Mutational analysis of a nanobody against an NlpC/P60 domain-containing protein

Target, a bacterial NlpC/P60 domain-containing protein: MTDFLRQLPLRFFEVPYEGSQIPAGDYGLGRGANCQRYAYAVLAYFGVVLPPFRSSDLWSDRVHTKKVEGGFEPLDLMLFGPNDSAYGAHVGLWTGQDGVLHLAKSVGVPAIWSLEQFAERPEYRRLIGAKRVRSLPGK

Starting nanobody, numbered sequentially along the chain: QVQLVESGGGLVQSGDSLRLSCTASGRVGRIILMGWYRQAPGKRRELVADINFRGSTNYADSVKGRFTISRDNTKDTVYLQMNSLKPEDTAVYYCNADIRGERGGYWGKGTQVTVSS

All structures were computed, and every effect on binding is a prediction rather than a measurement.

Step 1. The binder's CDR3 received three mutations: Arg100 to Leu, Glu102 to Arg and Arg103 to Asn. Arg100 had formed salt bridges with target Asp98 and Glu116, Glu102 had grazed target Phe72, and Arg103 had rested against target Glu69. Predicted affinity fell sharply, and the starting design remained the current lead. No reliable binding pose emerged. In this background, the lost salt bridges may have gone uncompensated.

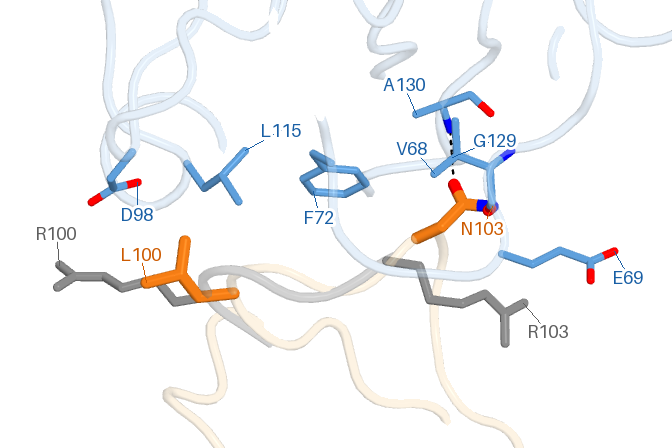
Arg103 to Asn and Arg100 to Leu near target Glu69, Phe72, Asp98 and Leu115, with old side chains gray, new ones orange and target residues blue. Only one of the repeated predictions is pictured each time, with dashes for its possible hydrogen bonds; some don't hold up in repeat predictions, and the text doesn't count them.

Step 2. CDR2 was altered by Asn52 to Phe, Arg54 to Tyr and Ser56 to Gly. Asn52 had hydrogen-bonded to the backbone of target Ala119, Arg54 had made a salt bridge with target Glu120, and the Ser56 backbone had bonded to target Arg125. The variant ranked far lower and was dropped. It could not be placed with confidence, possibly because two aromatic rings had replaced well-matched polar groups beside the target helix.

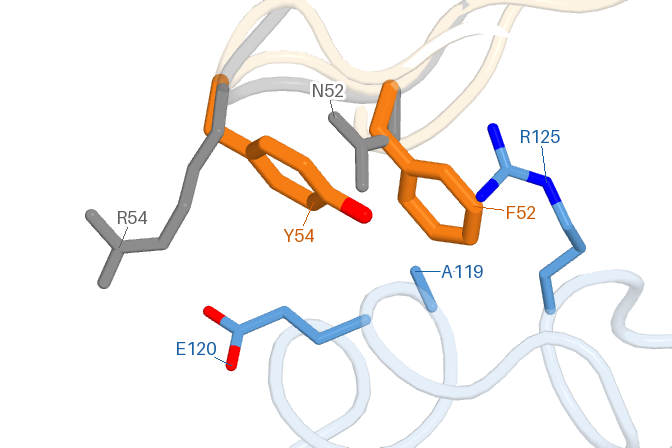
Asn52 to Phe and Arg54 to Tyr, overlaid on the earlier pose beside target Ala119, Glu120 and Arg125.

Step 3. Leu33 to Tyr in CDR1 was paired with Arg100 to Asp. Leu33 had lain against target Arg125 and Arg126, while Arg100 had bridged target Asp98 and Glu116. The pair was predicted to impair binding severely and was discarded. With no dependable complex to inspect, plausible causes were crowding by the tyrosine and repulsion between the new aspartate and the target's carboxylates.

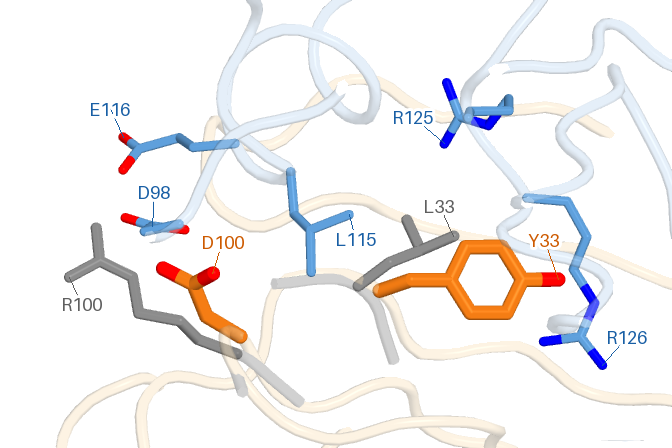
Arg100 to Asp and Leu33 to Tyr, with target Asp98, Glu116, Arg125 and Arg126.

Step 4. Arg100 to Gln was combined with Gly105 to Lys. The arginine had held its two salt bridges, and the glycine had only brushed target Arg126 and Leu127. This design underperformed heavily in silico, leaving the current lead unchanged. Its contacts were unresolved, but glutamine cannot form salt bridges, and the lysine may have brought positive charge too near target Arg126.

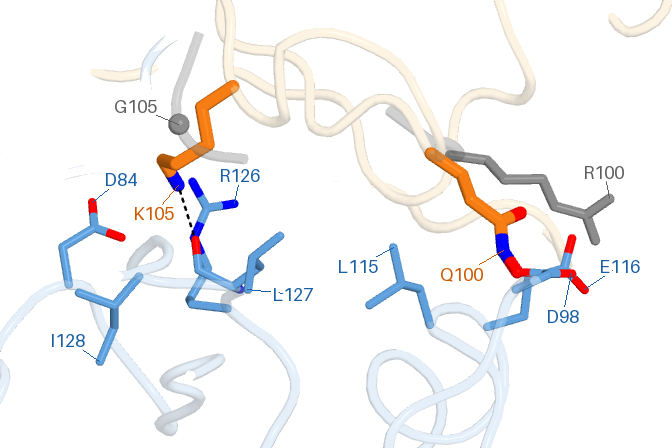
Arg100 to Gln and Gly105 to Lys among target Asp98, Glu116, Arg126 and Leu127.

Step 5. The mutations were Phe53 to Tyr, Arg103 to Asn and Gly104 to Tyr. On the target, Phe53 had contacted Glu116 and Glu120, Arg103 had met Glu69, and Gly104 had scarcely reached Phe72 and Leu127. Predicted affinity rose, and all three mutations entered the current lead. Tyr53 kept the ring's contacts and added a hydrogen bond to target Glu120. Tyr104 settled against target Phe72, Leu115 and Leu127, whereas Asn103 only skimmed target Glu69 and Gly70. Covering that hydrophobic patch and adding the hydrogen bond were both plausible benefits, although neither was isolated.

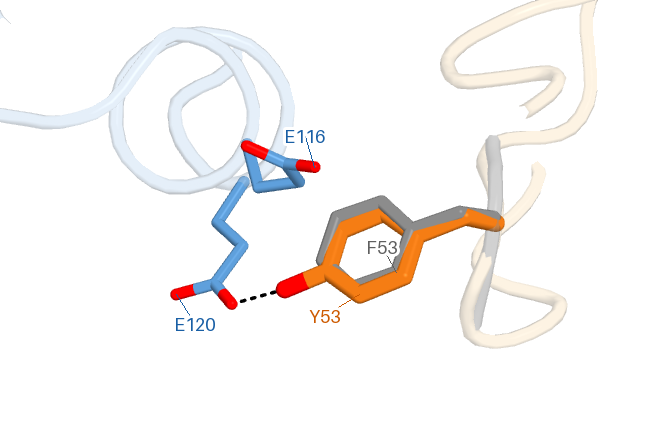
Phe53 to Tyr beside target Glu116 and Glu120.

Step 6. Leu33 to Glu, Asn52 to Gln and Asn103 to Val were introduced together. Leu33 had touched target Arg125 and Arg126, Asn52 had bonded to the target Ala119 backbone, and Asn103 had made only marginal contact. The result ranked far below the current lead and was set aside. No trustworthy pose was found. Despite its complementary charge, glutamate may have replaced leucine's nonpolar contact poorly, and glutamine may have been too long to keep the backbone bond.

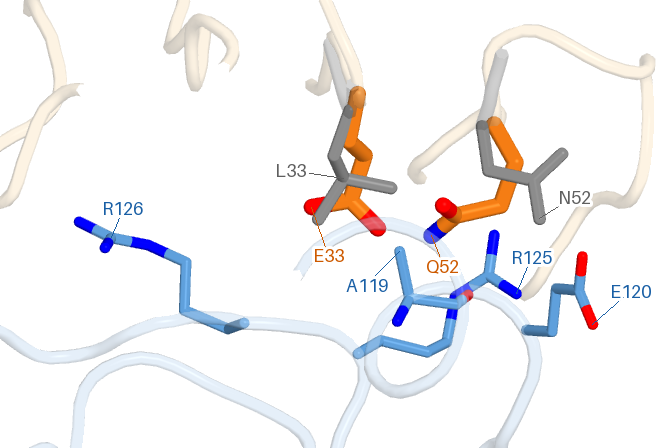
Leu33 to Glu and Asn52 to Gln, superimposed on the earlier pose with target Ala119, Arg125 and Arg126.

Step 7. Leu33 to Tyr was tried again, now with Tyr53 to Phe. Leu33 had sat against target Arg125 and Arg126, and Tyr53 had contacted target Glu116 and hydrogen-bonded to Glu120. Predicted affinity fell steeply, so neither mutation was kept. The binding mode was uncertain. Since Phe53 had been accommodated in the starting design, the bulk of Tyr33 was the likelier cause, consistent with step 3.

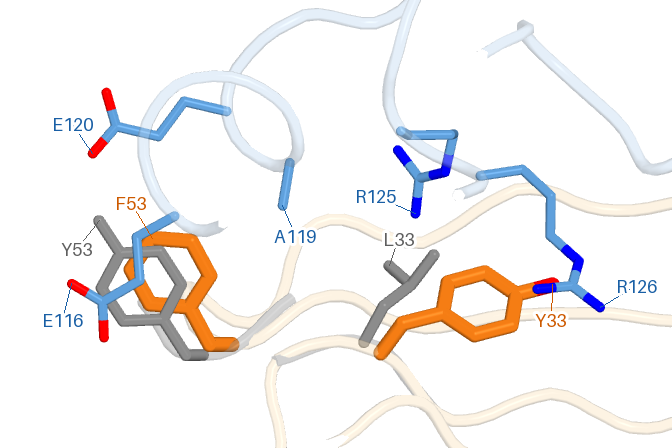
Tyr53 to Phe and Leu33 to Tyr near target Glu116, Glu120, Arg125 and Arg126.

Step 8. Arg30 to Lys in CDR1 accompanied Arg100 to Gly. Both arginines had formed salt bridges with target Glu116, and Arg100 had also engaged target Asp98 and Leu115. The variant ranked lower and was not retained. Lys30 preserved its salt bridge, but Gly100 made only faint contact with target Phe72 and Leu115. The missing side chain at position 100 therefore seemed the more probable cost.

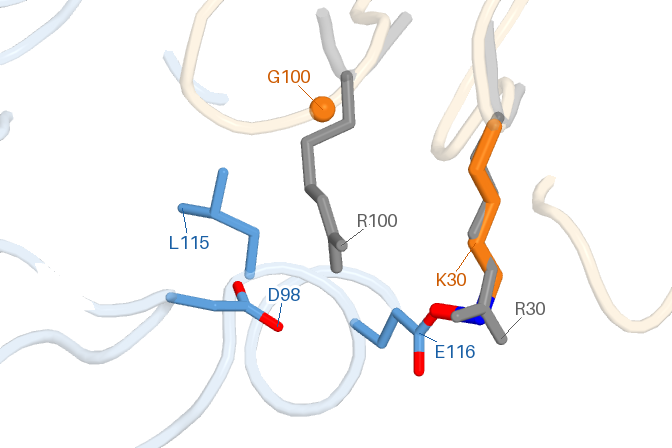
Arg100 to Gly and Arg30 to Lys, with target Asp98, Leu115 and Glu116.

Step 9. The binder received Asn58 to Arg, Asp98 to Gln and Arg100 to Leu. Asn58 had leaned on target Arg125, and binder Asp98 had formed a salt bridge with target Arg126 and a hydrogen bond to the Leu127 backbone. Arg100 had bridged target Asp98 and Glu116 and touched Leu115. The combination was predicted to improve binding and became the current lead. Leu100 nestled against target Phe72, Trp94 and Leu115, while Gln98 contacted target Arg126 and Leu127 and kept the backbone bond. Arg58 hydrogen-bonded to the target Pro82 backbone, although it lay against the like-charged Arg125. Elsewhere, binder Arg30 gained a salt bridge to target Asp98, while binder Leu33 and Tyr37 lost contact with target Arg126 and Asp84, respectively. Leu100 had also appeared in step 1, so its value probably depended on context, perhaps on Tyr104 sharing the hydrophobic patch.

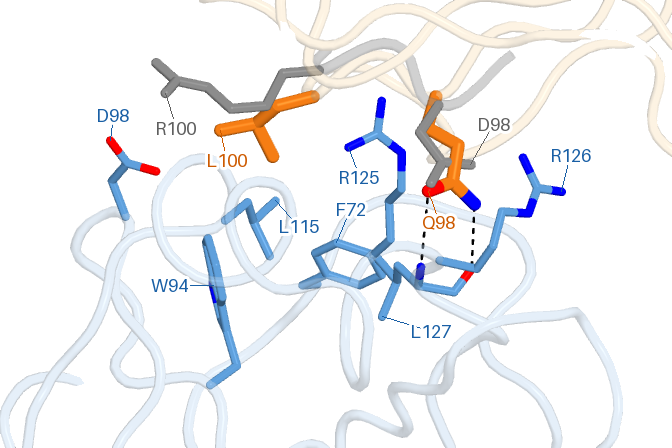
Binder Arg100 to Leu and Asp98 to Gln among target Phe72, Trp94, Leu115, Arg126 and Leu127.

Step 10. Three positions reverted to their starting residues: Tyr53 to Phe, Gln98 to Asp and Asn103 to Arg. Tyr53 had hydrogen-bonded to target Glu120, Gln98 had engaged target Arg126 and Leu127, and Asn103 had grazed target Glu69 and Gly70. The design underperformed in silico by a wide margin and was rejected. It had no well-defined pose. All three residues had fitted the starting complex, which suggested that their suitability depended on the surrounding sequence.

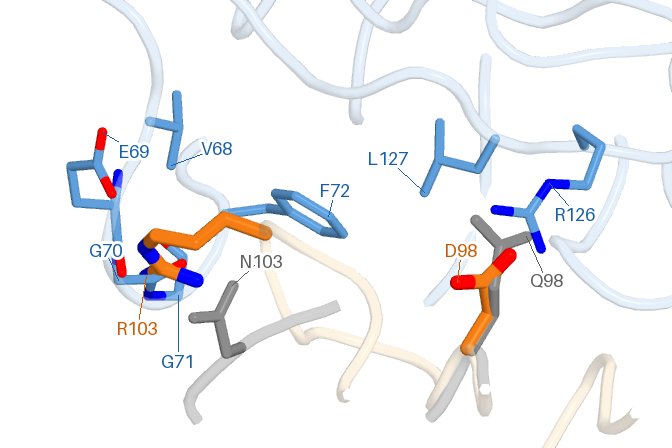
Asn103 to Arg and Gln98 to Asp, laid onto the earlier pose near target Glu69, Gly70, Arg126 and Leu127.

Step 11. CDR3 was changed by Glu102 to Arg and Gly105 to Ser. Glu102 had shared a backbone-to-backbone hydrogen bond with target Gly71, and Gly105 had lacked any steady contact. The variant outperformed the current lead in silico and replaced it. Arg102 kept the bond, Ser105 lightly touched target Arg126, and binder Tyr104 gained a backbone-to-backbone bond with target Glu69. The new side chains' contacts explained little, but the loop may have seated better, or positive charge may have suited the acidic surroundings. The lead now carried all three mutations from step 1, showing how much the background mattered.

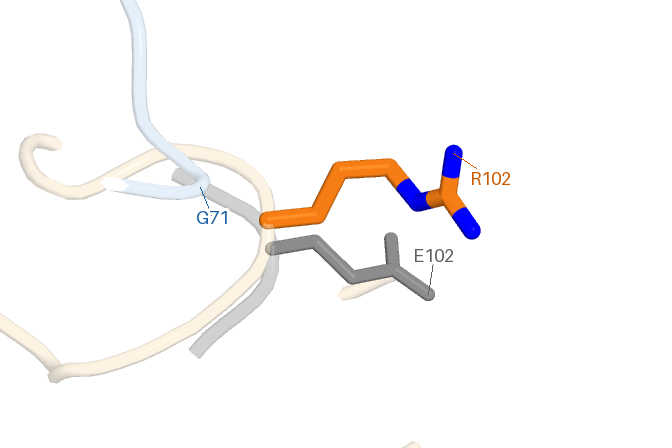
Glu102 to Arg next to target Gly71.

Step 12. Ile32 to Lys was paired with Arg58 to Gln. Ile32 had pressed against target Leu115 and Glu116, and Arg58 had contacted target Arg125 and the Pro82 backbone. A large fall in predicted affinity ruled the pair out. No convincing complex was obtained. Placing a charge against target Leu115 may have been costly, as may losing the Pro82 hydrogen bond.

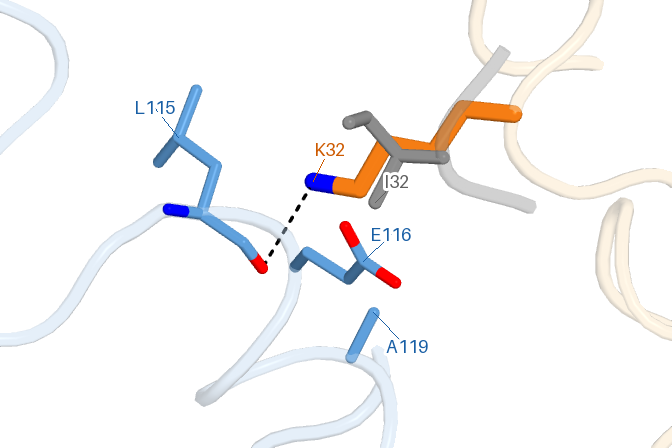
Ile32 to Lys beside target Leu115, Glu116 and Ala119.

Step 13. The next mutations were Leu33 to Ile and Asn103 to Val. In the current lead, Leu33 had touched both target Arg125 and Arg126, while Asn103 had hardly reached target Glu69 and Gly70. Predicted affinity was essentially unchanged, and the lead stayed as it was. Ile33 contacted only Arg125, and Val103 remained peripheral. Position 33 apparently tolerated an aliphatic residue of similar size.

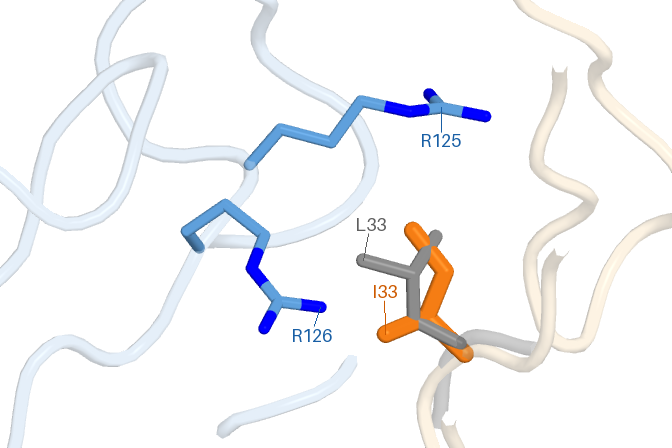
Leu33 to Ile with target Arg125 and Arg126.

Step 14. Arg30 to Gly, Asp50 to Glu and Arg54 to Asn were combined. Each original residue had been in a salt bridge: Arg30 with target Asp98 and Glu116, Asp50 with target Arg125, and Arg54 with target Glu120. The variant ranked far lower and was discarded. Its placement was unreliable, plausibly because the acidic surface had lost two positive partners. The longer side chain at position 50 may also have fitted poorly.

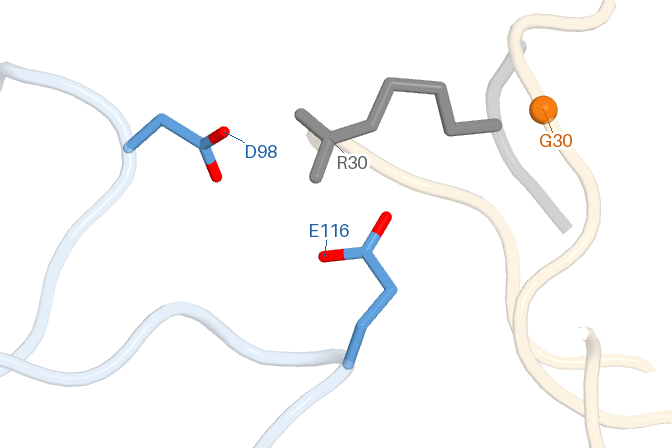
Arg30 to Gly, overlaid on the earlier pose with target Asp98 and Glu116.

Step 15. Asn52 to Leu came with Ser56 to Thr and Arg102 to Gly. Asn52 had bonded to the target Ala119 backbone, and the backbones of Ser56 and Arg102 had bonded to target Arg125 and Gly71, respectively. These mutations were predicted to impair binding greatly and were not carried forward. Thr56 and Gly102 kept their bonds, but Leu52 lay against target Ala119, Glu120 and Arg125 without one. Binder Tyr53 lost its contact with target Glu116 and its bond to Glu120, and binder Asp50 no longer rested on target Arg125. Leucine may thus have disturbed its CDR2 neighbors, although losing the charge at position 102 could also have contributed.

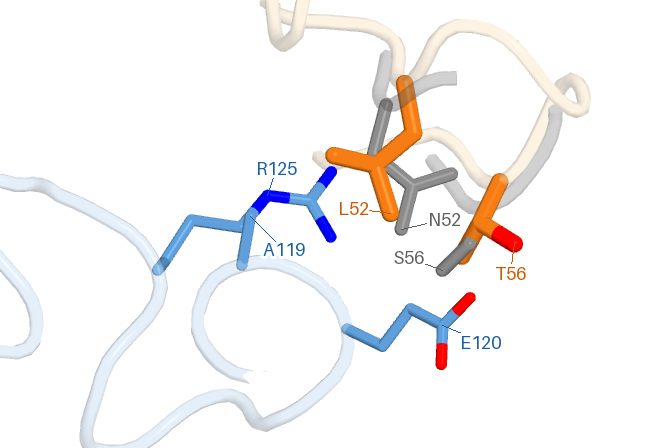
Asn52 to Leu and Ser56 to Thr near target Ala119, Glu120 and Arg125.

Step 16. Asn52 to Tyr, Arg58 to Tyr and Asn103 to Arg were made together. Asn52 and Arg58 had hydrogen-bonded to the target backbone at Ala119 and Pro82, respectively, and Asn103 had brushed target Glu69 and Gly70. Predicted affinity fell markedly, and the current lead stood. The variant's orientation could not be established. Two bulky rings may have crowded the area around target Arg125 at the expense of both bonds.

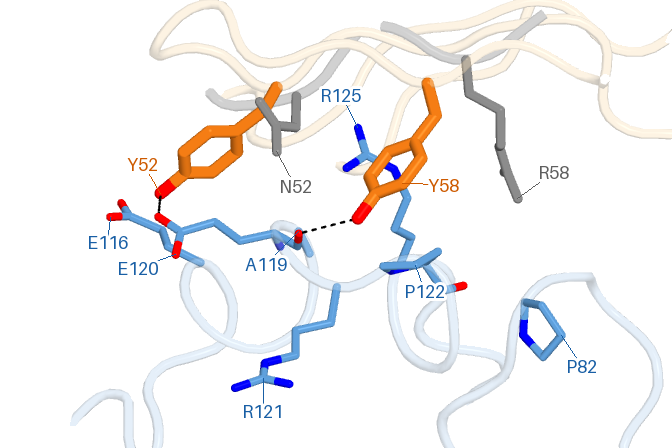
Asn52 to Tyr and Arg58 to Tyr among target Pro82, Ala119, Glu120 and Arg125.

The best design overall came from step 11. It ranked far higher than the start and had a confidently predicted interface. It carried Phe53 to Tyr, Asn58 to Arg, Asp98 to Gln, Arg100 to Leu, Glu102 to Arg, Arg103 to Asn, Gly104 to Tyr and Gly105 to Ser.

Final sequence: QVQLVESGGGLVQSGDSLRLSCTASGRVGRIILMGWYRQAPGKRRELVADINYRGSTRYADSVKGRFTISRDNTKDTVYLQMNSLKPEDTAVYYCNAQILGRNYSYWGKGTQVTVSS

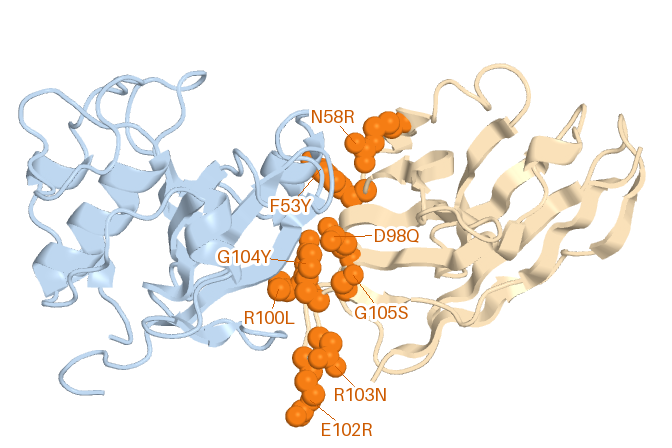
The final complex, with the target pale blue, the binder pale orange and side chains that differ from the start as orange spheres.

The predictions favored a CDR3 that covered target Phe72, Leu115 and Leu127 with hydrophobic side chains, here Leu100 and Tyr104. Backbone bonds from binder positions 101, 102 and 104 held the target loop at Gly71 and Glu69, while the amides Asn96 and Gln98 engaged target Arg126 and Leu127. Acidic target Asp98, Glu116 and Glu120 were best met by positive residues at binder positions 30 and 54 and tyrosine at 53. The models also favored aliphatic residues at 32 and 33, a compact asparagine at 52, and binder Asp50, Ser56 and Arg58 around target Arg125.

Designs ranked far lower when they replaced Asn52, put a charge at 32 or 33 or tyrosine at 33, or removed the positive charges at both 30 and 54. Glycine, aspartate and glutamine at 100 likewise appeared only in lower-ranked designs. Because every step combined mutations, these preferences were inferred from combinations and may not hold for each residue alone.